The target was the DUF1616 domain-containing protein of Haloquadratum walsbyi.

Target sequence: MLLAAIMSTGYLAMNPGLTTAAHSEFFIDPAEPQTNTTTTASYPDRLQPNATTNVTLGIGNHEHQSFSYRITVVWNETTTQSHQLRLADNETRLYPVQLEAPSEPARYRVQFQLYKQNETNPALQTRLFIRVNETATTPR

Starting nanobody, numbered sequentially rather than by an antibody scheme: EVQLVESGGGQVETGGSLRLSCQASGSTSDINQVAWFRQRPGKEREFVATINLDYDSTTYGSSVKGRFTISRDNAKSTVYLQMNSLKPEDTAVYYCYAIGDNGFSWGQGTQVTVSS

Predicted starting complex, target first:
């Protein structure tokens, strides 16, 4: 018991950057997937039914150790994708996700949820709204 | 709809500091993420920093990490970029960018010039 406490204290004194509170970061990267070059391309807020678009997510690991993450993509209340990542300490990764619009016209909330390690509740989340356009249809 | 106005740009010597502001108006309660981008002369816009407003989770581009800090003041509907230890290569037009429930918005930009 005492040795573990002494080791933890000595470790922090030798590595002052670890005095920063442990945390993770999760965001939508507004830039195109080619991450070291910025573009002004914005994500579309409208798609045709079944059309695809790419969204890049940023994940940062500042948990003072290698960390596993799970990302879910949720359209309204339906989970459509699940991704697993492992990041080194102090790594930021830009992770492209291809979204496929549903066939049903509506305004969708597209939510991205980040789970840490084996946790069952999302630790972080962010979102976009996308309108799936109506196509010419026969009434009723 | 959200309108963004950047301010706080100007001239400063190498090693100096500036604080940029991005003030939002309109449907500001619907914003979930704000980012700063910059456009250096002859270059495309590049990512500088972002903040997730639900968690105050922040991330920085590698060229500015440790020197720049993004923060917010909800009472003023304002996001800040504190820029320290400025270098000539930080000379750019700085833009803020918001993601919200009703789409995306760019500000008009503010010029930062760092002299040697």
């Amino acid at each position: 018991m005492l040795l573990a406490a002494i080791m933890s204290t000595g470790y922090l004194a030798m590595n002052p950057g670890l005095t920063t509170a442990a945390h993770s970061e999760f965001f939508i990267d507004p830039a195109e997937p080619q991450t070291n070059t910025t573009t002004t391309a914005s994500y579309p807020d409208r798609l045709q039914p079944n059309a695809t678009t790419n969204v890049t997510l940023g994940i940062g690991n500042h948990e003072h150790q290698s960390f596993s993450y799970r990302i879910t993509v949720v359209w309204n209340e339906t989970t459509t994708q699940s991704h697993q990542l492992r990041l080194a300490d102090n790594e930021t990764r830009l992770y492209p996700v291809q979204l496929e619009a549903p066939s049903e016209p509506a305004r969708y909330r597209v939510q991205f949820q980040l789970y840490k390690q084996n946790e069952t509740n999302p630790a972080l989340q962010t979102r976009l709204f996308i309108r799936v356009n109506e196509t010419a249809t026969t009434p009723r | 709809e959200v309108q963004l106005v950047e301010s706080g740009g100007g001239q400063v010597e190498t090693g100096g500091s500036l604080r940029l502001s991005c003030q939002a108006s309109g449907s500001t309660s619907d914003i979930n993420q704000v980012a700063w981008f910059r456009q250096r002369p002859g270059k495309e816009r590049e990512f500088v920093a972002t903040i997730n407003l639900d968690y105050d989770s922040t991330t920085y581009g590698s060229s500015v990490k440790g020197r720049f800090t993004i923060s917010r003041d909800n009472a003023k509907s304002t996001v800040y970029l504190q820029m320290n230890s400025l270098k000539p290569e930080d000379t750019a037009v700085y833009y803020c960018y918001a993601i919200g429930d009703n789409g995306f918005s760019w500000g008009q930009g503010t010029q930062v010039t760092v002299s040697s």

All structures and binding outcomes were computed, not measured.

## Variant 1

The mutation p.Tyr55Leu replaced a CDR2 tyrosine that lay against target Leu124 and Gln125. Predicted binding went down, and the starting design remained the running best. No reliable pose emerged, but leucine may have been a poor substitute for a flat ring with a polar edge.

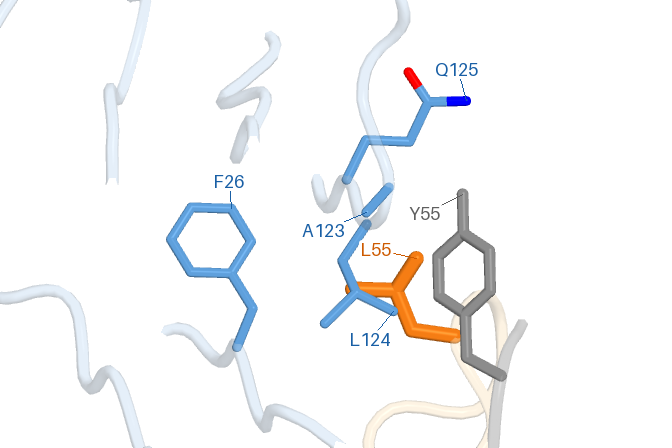
Binder p.Tyr55Leu is overlaid on the earlier pose, with the old side chain gray, the new one orange and target residues, including Leu124 and Gln125, blue. Dashes in these pictures mark polar contacts in a single prediction; the text counts only contacts that most of the models share.

## Variant 2

In CDR3, p.Asn102Thr changed a residue that only grazed target Arg107. For this variant, the modelled interface bound no differently, and the mutation was not kept. Threonine merely brushed target Asp45, suggesting that neither side chain contributed much.

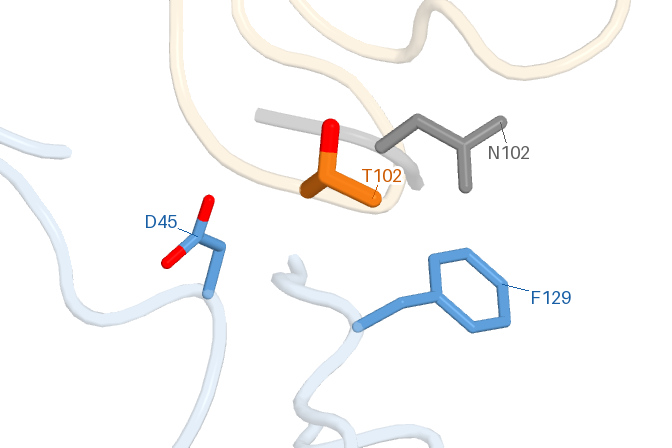
Binder p.Asn102Thr is shown near target Asp45 and Phe129, with the old binder overlaid on the new pose.

## Variant 3

Here p.Ser57Ile in CDR2 accompanied p.Ile99Leu in CDR3. Ser57 had skimmed target Ser24 and Glu25, while Ile99 had rested on target Ile28. With both mutations, affinity was predicted to rise, and the variant became the running best.

Ile57 packed against target Glu25 and Leu124, and Leu99 kept the Ile28 contact. Added nonpolar packing may have outweighed the loss of hydrogen bonds from binder Asn32 and Asn52 to the target backbone, although neither mutation was tested alone.

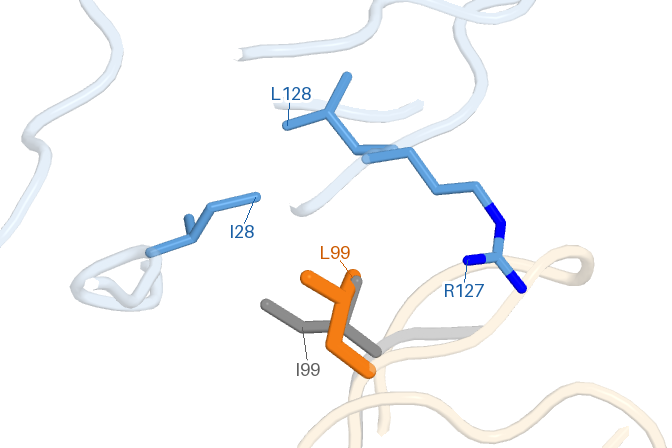
Binder p.Ile99Leu is shown with target Ile28, Arg127 and Leu128.

## Variant 4

The pair p.Asp30Phe (CDR1) and p.Asn52Ser (CDR2) altered two marginal contacts, Asp30 with target Arg127 and Asn52 with target Phe26 and Gln125. Per the model, recognition probably stayed intact, and the running best was unchanged. Neither new residue engaged the target steadily, though binder Phe104 gained packing against target Thr40. Apparently little had been at stake in this pose.

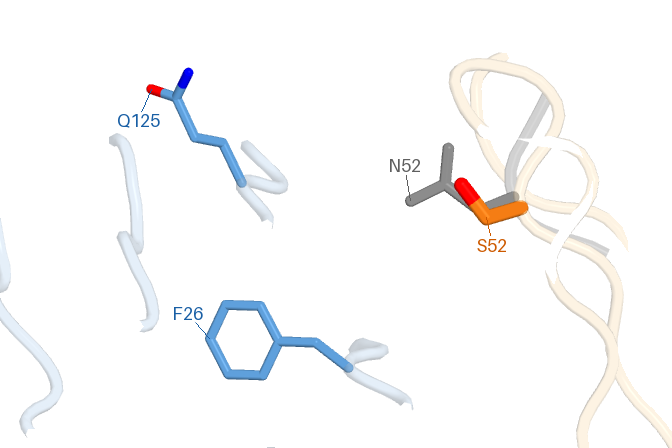
Binder p.Asn52Ser appears beside target Phe26 and Gln125.

## Variant 5

Next came p.Asn32Glu, at a CDR1 residue that leaned on target Arg127. The resulting nanobody was predicted to bind about as tightly as the running best and was not adopted. Glu32 formed a salt bridge with Arg127, hydrogen-bonded to its backbone and to target Thr126, and packed against both. These richer contacts did not explain the unchanged outcome.

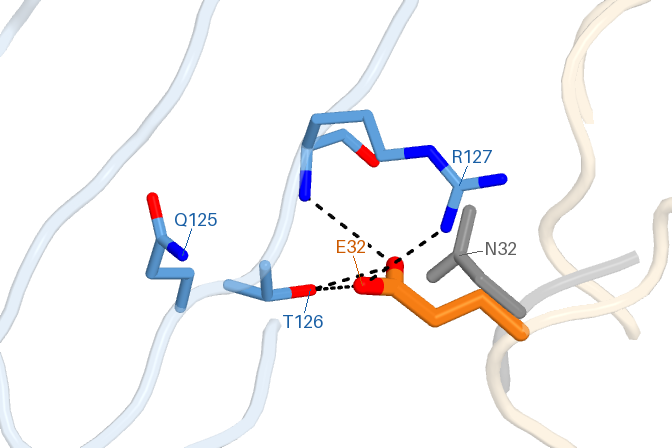
Binder p.Asn32Glu is drawn with target Thr126 and Arg127.

## Variant 6

This variant combined p.Gln33Leu in CDR1 with p.Tyr97Leu in CDR3. Gln33 had touched target Phe27 and hydrogen-bonded to the backbone of target Ile28, while Tyr97 had covered target Pro30. The computed consequence for complex formation was a large loss, and both mutations were discarded.

No dependable pose was found. Leucine offered neither a hydrogen-bonding amide nor a ring to lay against proline, and either deficit could have mattered.

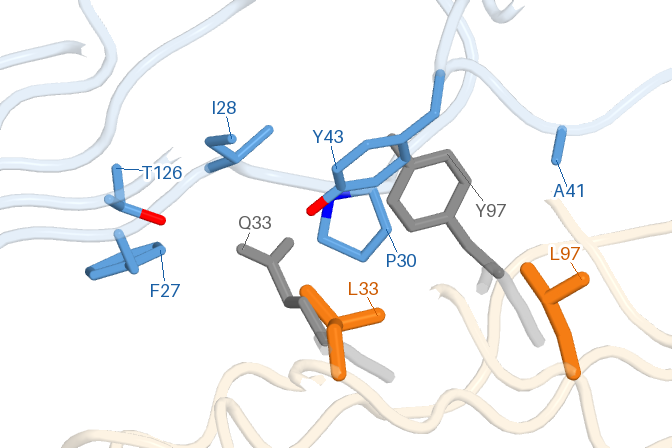
Binder p.Gln33Leu and p.Tyr97Leu appear with target Phe27, Ile28 and Pro30.

## Variant 7

The neighbouring mutations p.Asn32Gln and p.Gln33Ile changed the residues contacting target Arg127 and target Phe27 and Ile28, respectively. Predicted binding went down, so the running best stood. The pose was uncertain. An isoleucine side chain could not have kept the hydrogen bond to Ile28, but its effect was inseparable from that of Gln32.

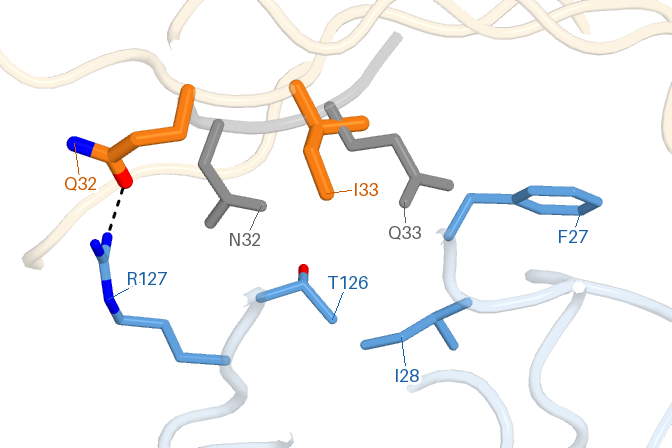
Binder p.Asn32Gln and p.Gln33Ile appear with target Phe27, Ile28 and Arg127.

## Variant 8

Within CDR2, p.Thr50Val was paired with p.Tyr55His. Thr50 had met target Phe27, while Tyr55 lay on target Leu124 and by now hydrogen-bonded to the backbone of target Gln125. The modelled interface bound better, and both mutations were carried forward.

The new residues preserved those contacts, but the pose shifted. Binder Gln33 gained packing against target Ile28, and binder Asn52 bonded to the target backbone at Phe26 and Gln125. A more hydrophobic partner for Phe27, a smaller ring, or both may have improved the fit along the target's strands.

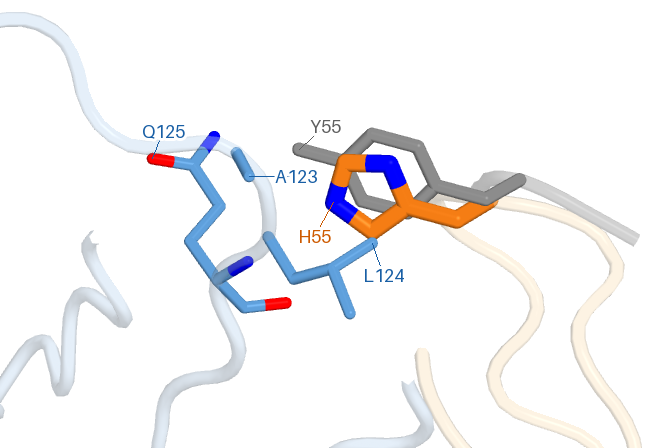
Binder p.Tyr55His is shown with target Ala123, Leu124 and Gln125.

## Variant 9

The CDR1 mutation p.Val34Met lengthened a residue with no lasting target contact. With methionine there, affinity was expected to hold steady, and valine was retained. Met34 also made no stable contact, which probably explained the indifference.

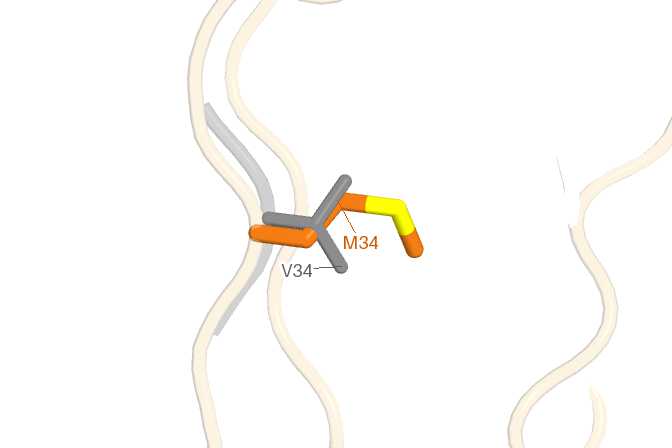
Binder p.Val34Met is shown with no target residue near enough to draw.

## Variant 10

In CDR2, p.Asp54Arg reversed the charge of a residue salt-bridged to target Arg107's fellow arginine, target Arg127. Per the model, this probably impaired recognition severely, and it was rejected. No trustworthy pose remained, but the likely cause was an attraction replaced by repulsion between positive side chains.

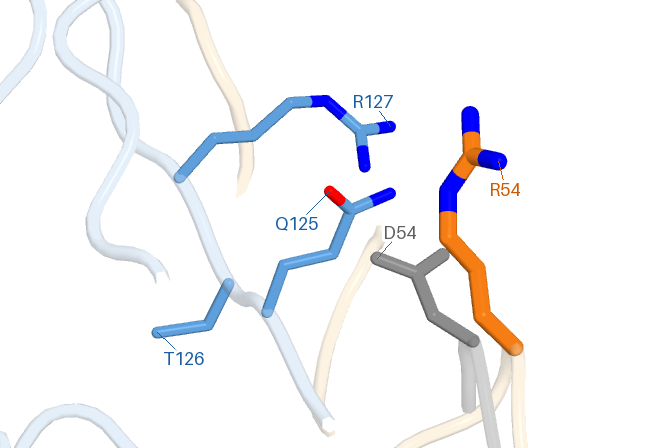
Binder p.Asp54Arg is overlaid on the earlier pose beside target Gln125, Thr126 and Arg127.

## Variant 11

With p.His55Lys, a flexible cation replaced the ring that contacted target Leu124 and the backbone of target Gln125. The result was a looser predicted binder than the running best, so histidine stayed.

Lys55 still touched Leu124 but bonded to the backbone of target Ala123 instead. Binder Asp54 traded its salt bridge with target Arg127 for a hydrogen bond to the Gln125 backbone, so part of the cost may have come from disturbing a neighbour.

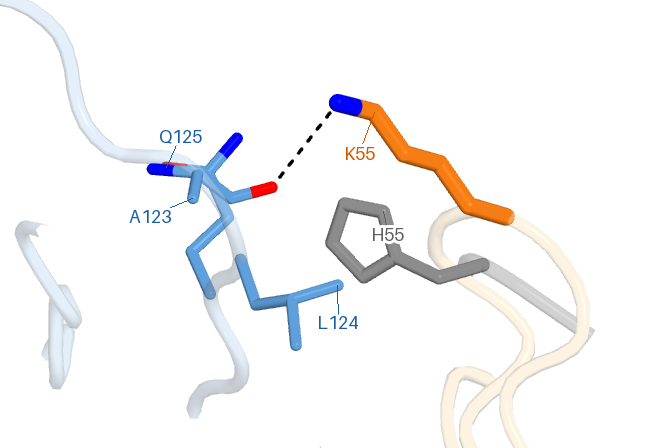
Binder p.His55Lys is drawn with target Ala123, Leu124 and Gln125.

## Variant 12

The CDR3 mutation p.Asp101Tyr removed an aspartate that salt-bridged target Arg127, rested on target Phe129 and hydrogen-bonded through its own backbone to target Arg107. The computed effect on complex formation was a large loss, and the variant was dropped. It could not be placed reliably, perhaps because the bulky ring did not fit a site suited to a small polar group.

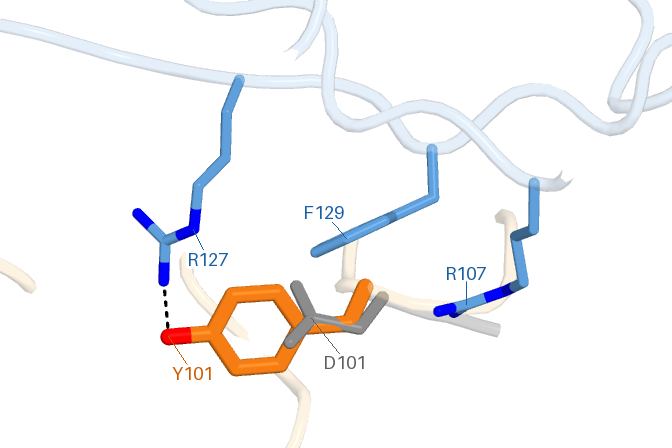
Binder p.Asp101Tyr appears among target Arg107, Arg127 and Phe129.

## Variant 13

Two tyrosines entered together through p.Asn32Tyr and, in CDR3, p.Phe104Tyr. The old residues had touched target Arg127 and Thr40, respectively. Predicted binding went down, and neither was kept.

In a shifted pose, Tyr32 lay against Arg127 and bonded to its backbone, Tyr104 met target Tyr43, and binder Leu99 reached target Leu128. Binder Asn52 lost its bond to the target's Gln125 backbone, a possible cost of accommodating either larger residue.

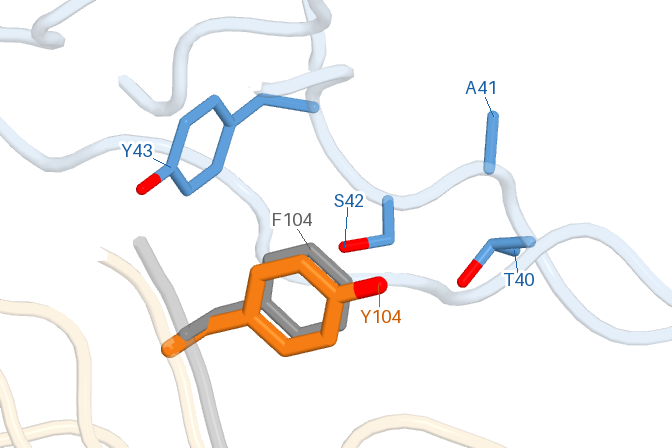
Binder p.Phe104Tyr is shown with target Thr40 through Tyr43.

## Variant 14

The mutation p.His55Asp put a short acid where histidine had engaged target Leu124 and the Gln125 backbone. The modelled interface bound far worse, leaving the running best in place. No credible pose was obtained. Aspartate presumably lacked both the ring surface to cover leucine and a side-chain hydrogen-bond donor.

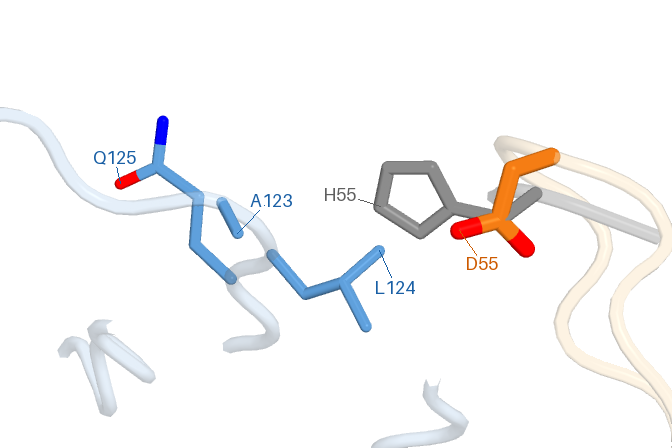
Binder p.His55Asp appears beside target Ala123, Leu124 and Gln125.

## Variant 15

In CDR1, p.Asn32His was combined with p.Ala35Val. Asn32 had rested against target Arg127, and Ala35 had just reached target Pro30. With this pair, affinity was predicted to fall, and both were set aside. His32 kept the packing and bonded to the Arg127 backbone, whereas Val35 had no steady contact. These changes did not clearly account for the decline.

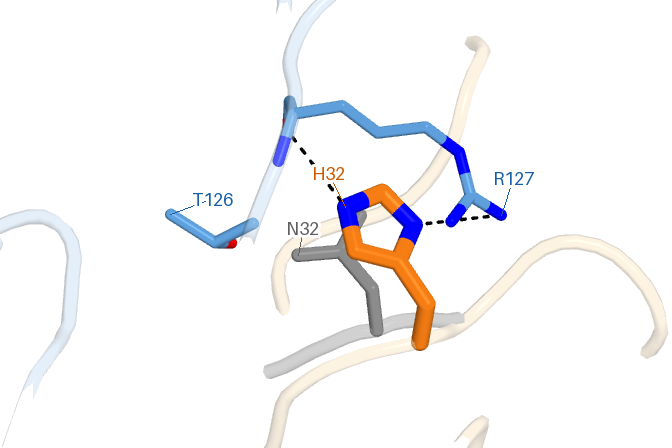
Binder p.Asn32His is drawn with target Thr126 and Arg127.

## Variant 16

The single mutation p.Tyr97His shrank the ring lying against target Pro30. Per the model, it probably enhanced recognition, and it joined the running best. His97 retained Pro30, added packing against target Tyr43 and hydrogen-bonded to target Ser42, while binder Gln33 gained a hydrogen bond to Tyr43. The compact polar ring seemingly let this target loop settle against the nanobody.

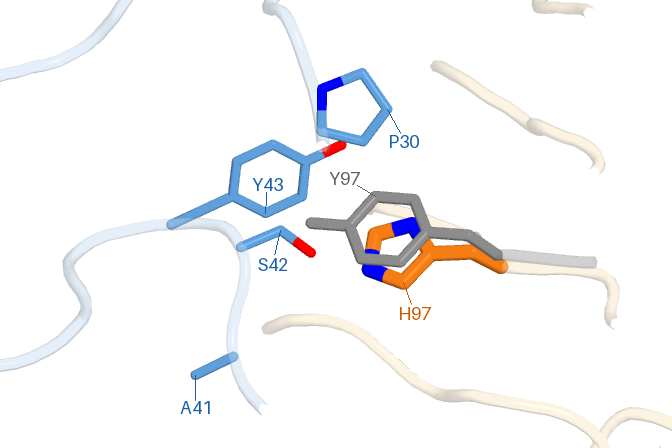
Binder p.Tyr97His is shown with target Pro30, Ser42 and Tyr43.

## Variant 17

In CDR2, p.Thr58Ala trimmed a residue in faint contact with target Glu25. The resulting nanobody was a tighter predicted binder than the running best and replaced it. Ala58 remained just as peripheral, but binder Ala35 and Phe47 gained packing against target Pro30, as did binder Ile57 against target Leu124. The benefit was therefore probably indirect.

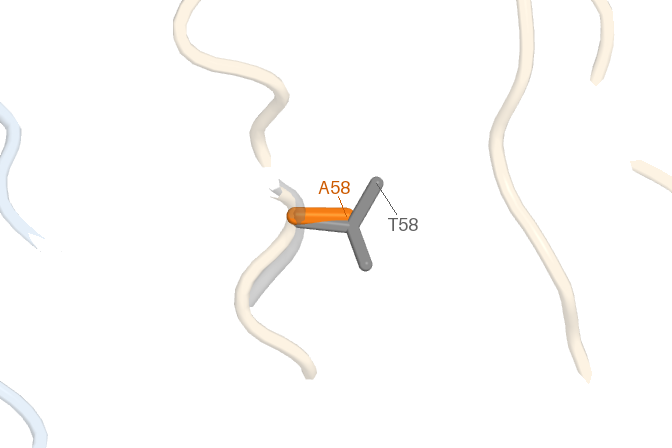
Binder p.Thr58Ala appears without any target residue close enough to include.

## Variant 18

The mutation p.Asp101Asn neutralized the residue that salt-bridged target Arg127 and contacted target Arg107 and Phe129. It made no appreciable difference to computed complex formation, and aspartate was retained. Asn101 hydrogen-bonded to Arg127 and kept the other two contacts, although binder Phe104 lost its packing against target Ala41. Size and polarity thus seemed more important here than charge.

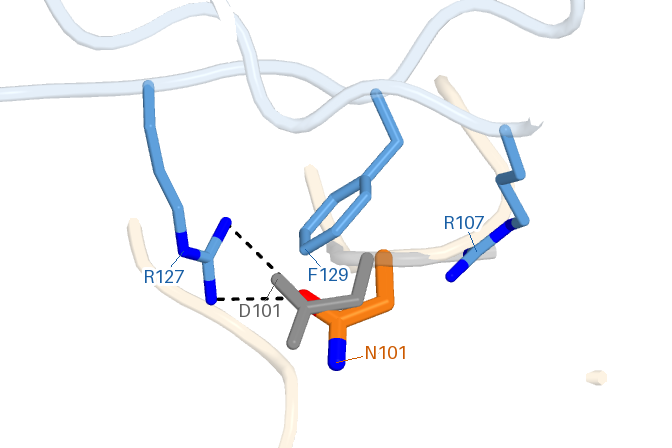
Binder p.Asp101Asn is drawn among target Arg107, Arg127 and Phe129.

## What the predictions favored

The best design overall was variant 17, predicted to bind far better than the start, with a confidently modelled interface. It carried p.Thr50Val, p.Tyr55His, p.Ser57Ile, p.Thr58Ala, p.Tyr97His and p.Ile99Leu.

Final sequence: EVQLVESGGGQVETGGSLRLSCQASGSTSDINQVAWFRQRPGKEREFVAVINLDHDIATYGSSVKGRFTISRDNAKSTVYLQMNSLKPEDTAVYYCHALGDNGFSWGQGTQVTVSS

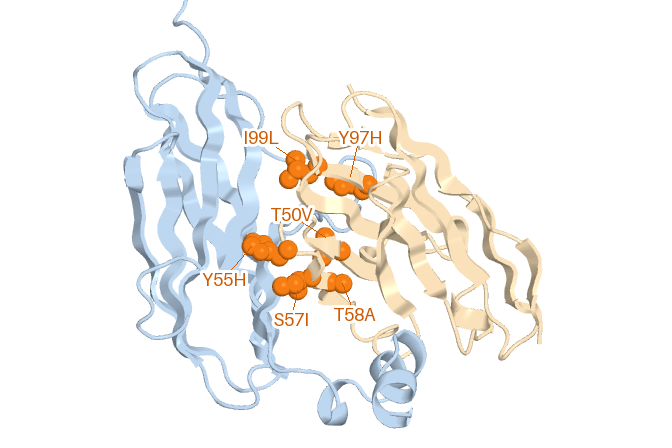
The whole final complex shows the target in pale blue, the binder in pale orange and side chains differing from the start as orange spheres.

Along the target's strands, the predictions favored nonpolar packing combined with hydrogen bonds to the backbone. Binder Val50, Ile57 and Leu99 covered target Phe27, Leu124 and Leu128, respectively, though each arrived in a double mutation. Binder Gln33, Asn52 and His55 supplied backbone bonds. Around target Arg127, the preference was for an acid at binder position 54 and a small polar residue at 101. Histidine at binder position 97 suited the target's Tyr43 loop, and alanine was preferred to threonine at 58.

The predictions disfavored arginine at binder position 54, a bulky ring at 101, and replacing the polar ring at 55 with an aliphatic or charged side chain. Aliphatic residues at 33 and rings at 32 also fared poorly, though only paired mutations tested them.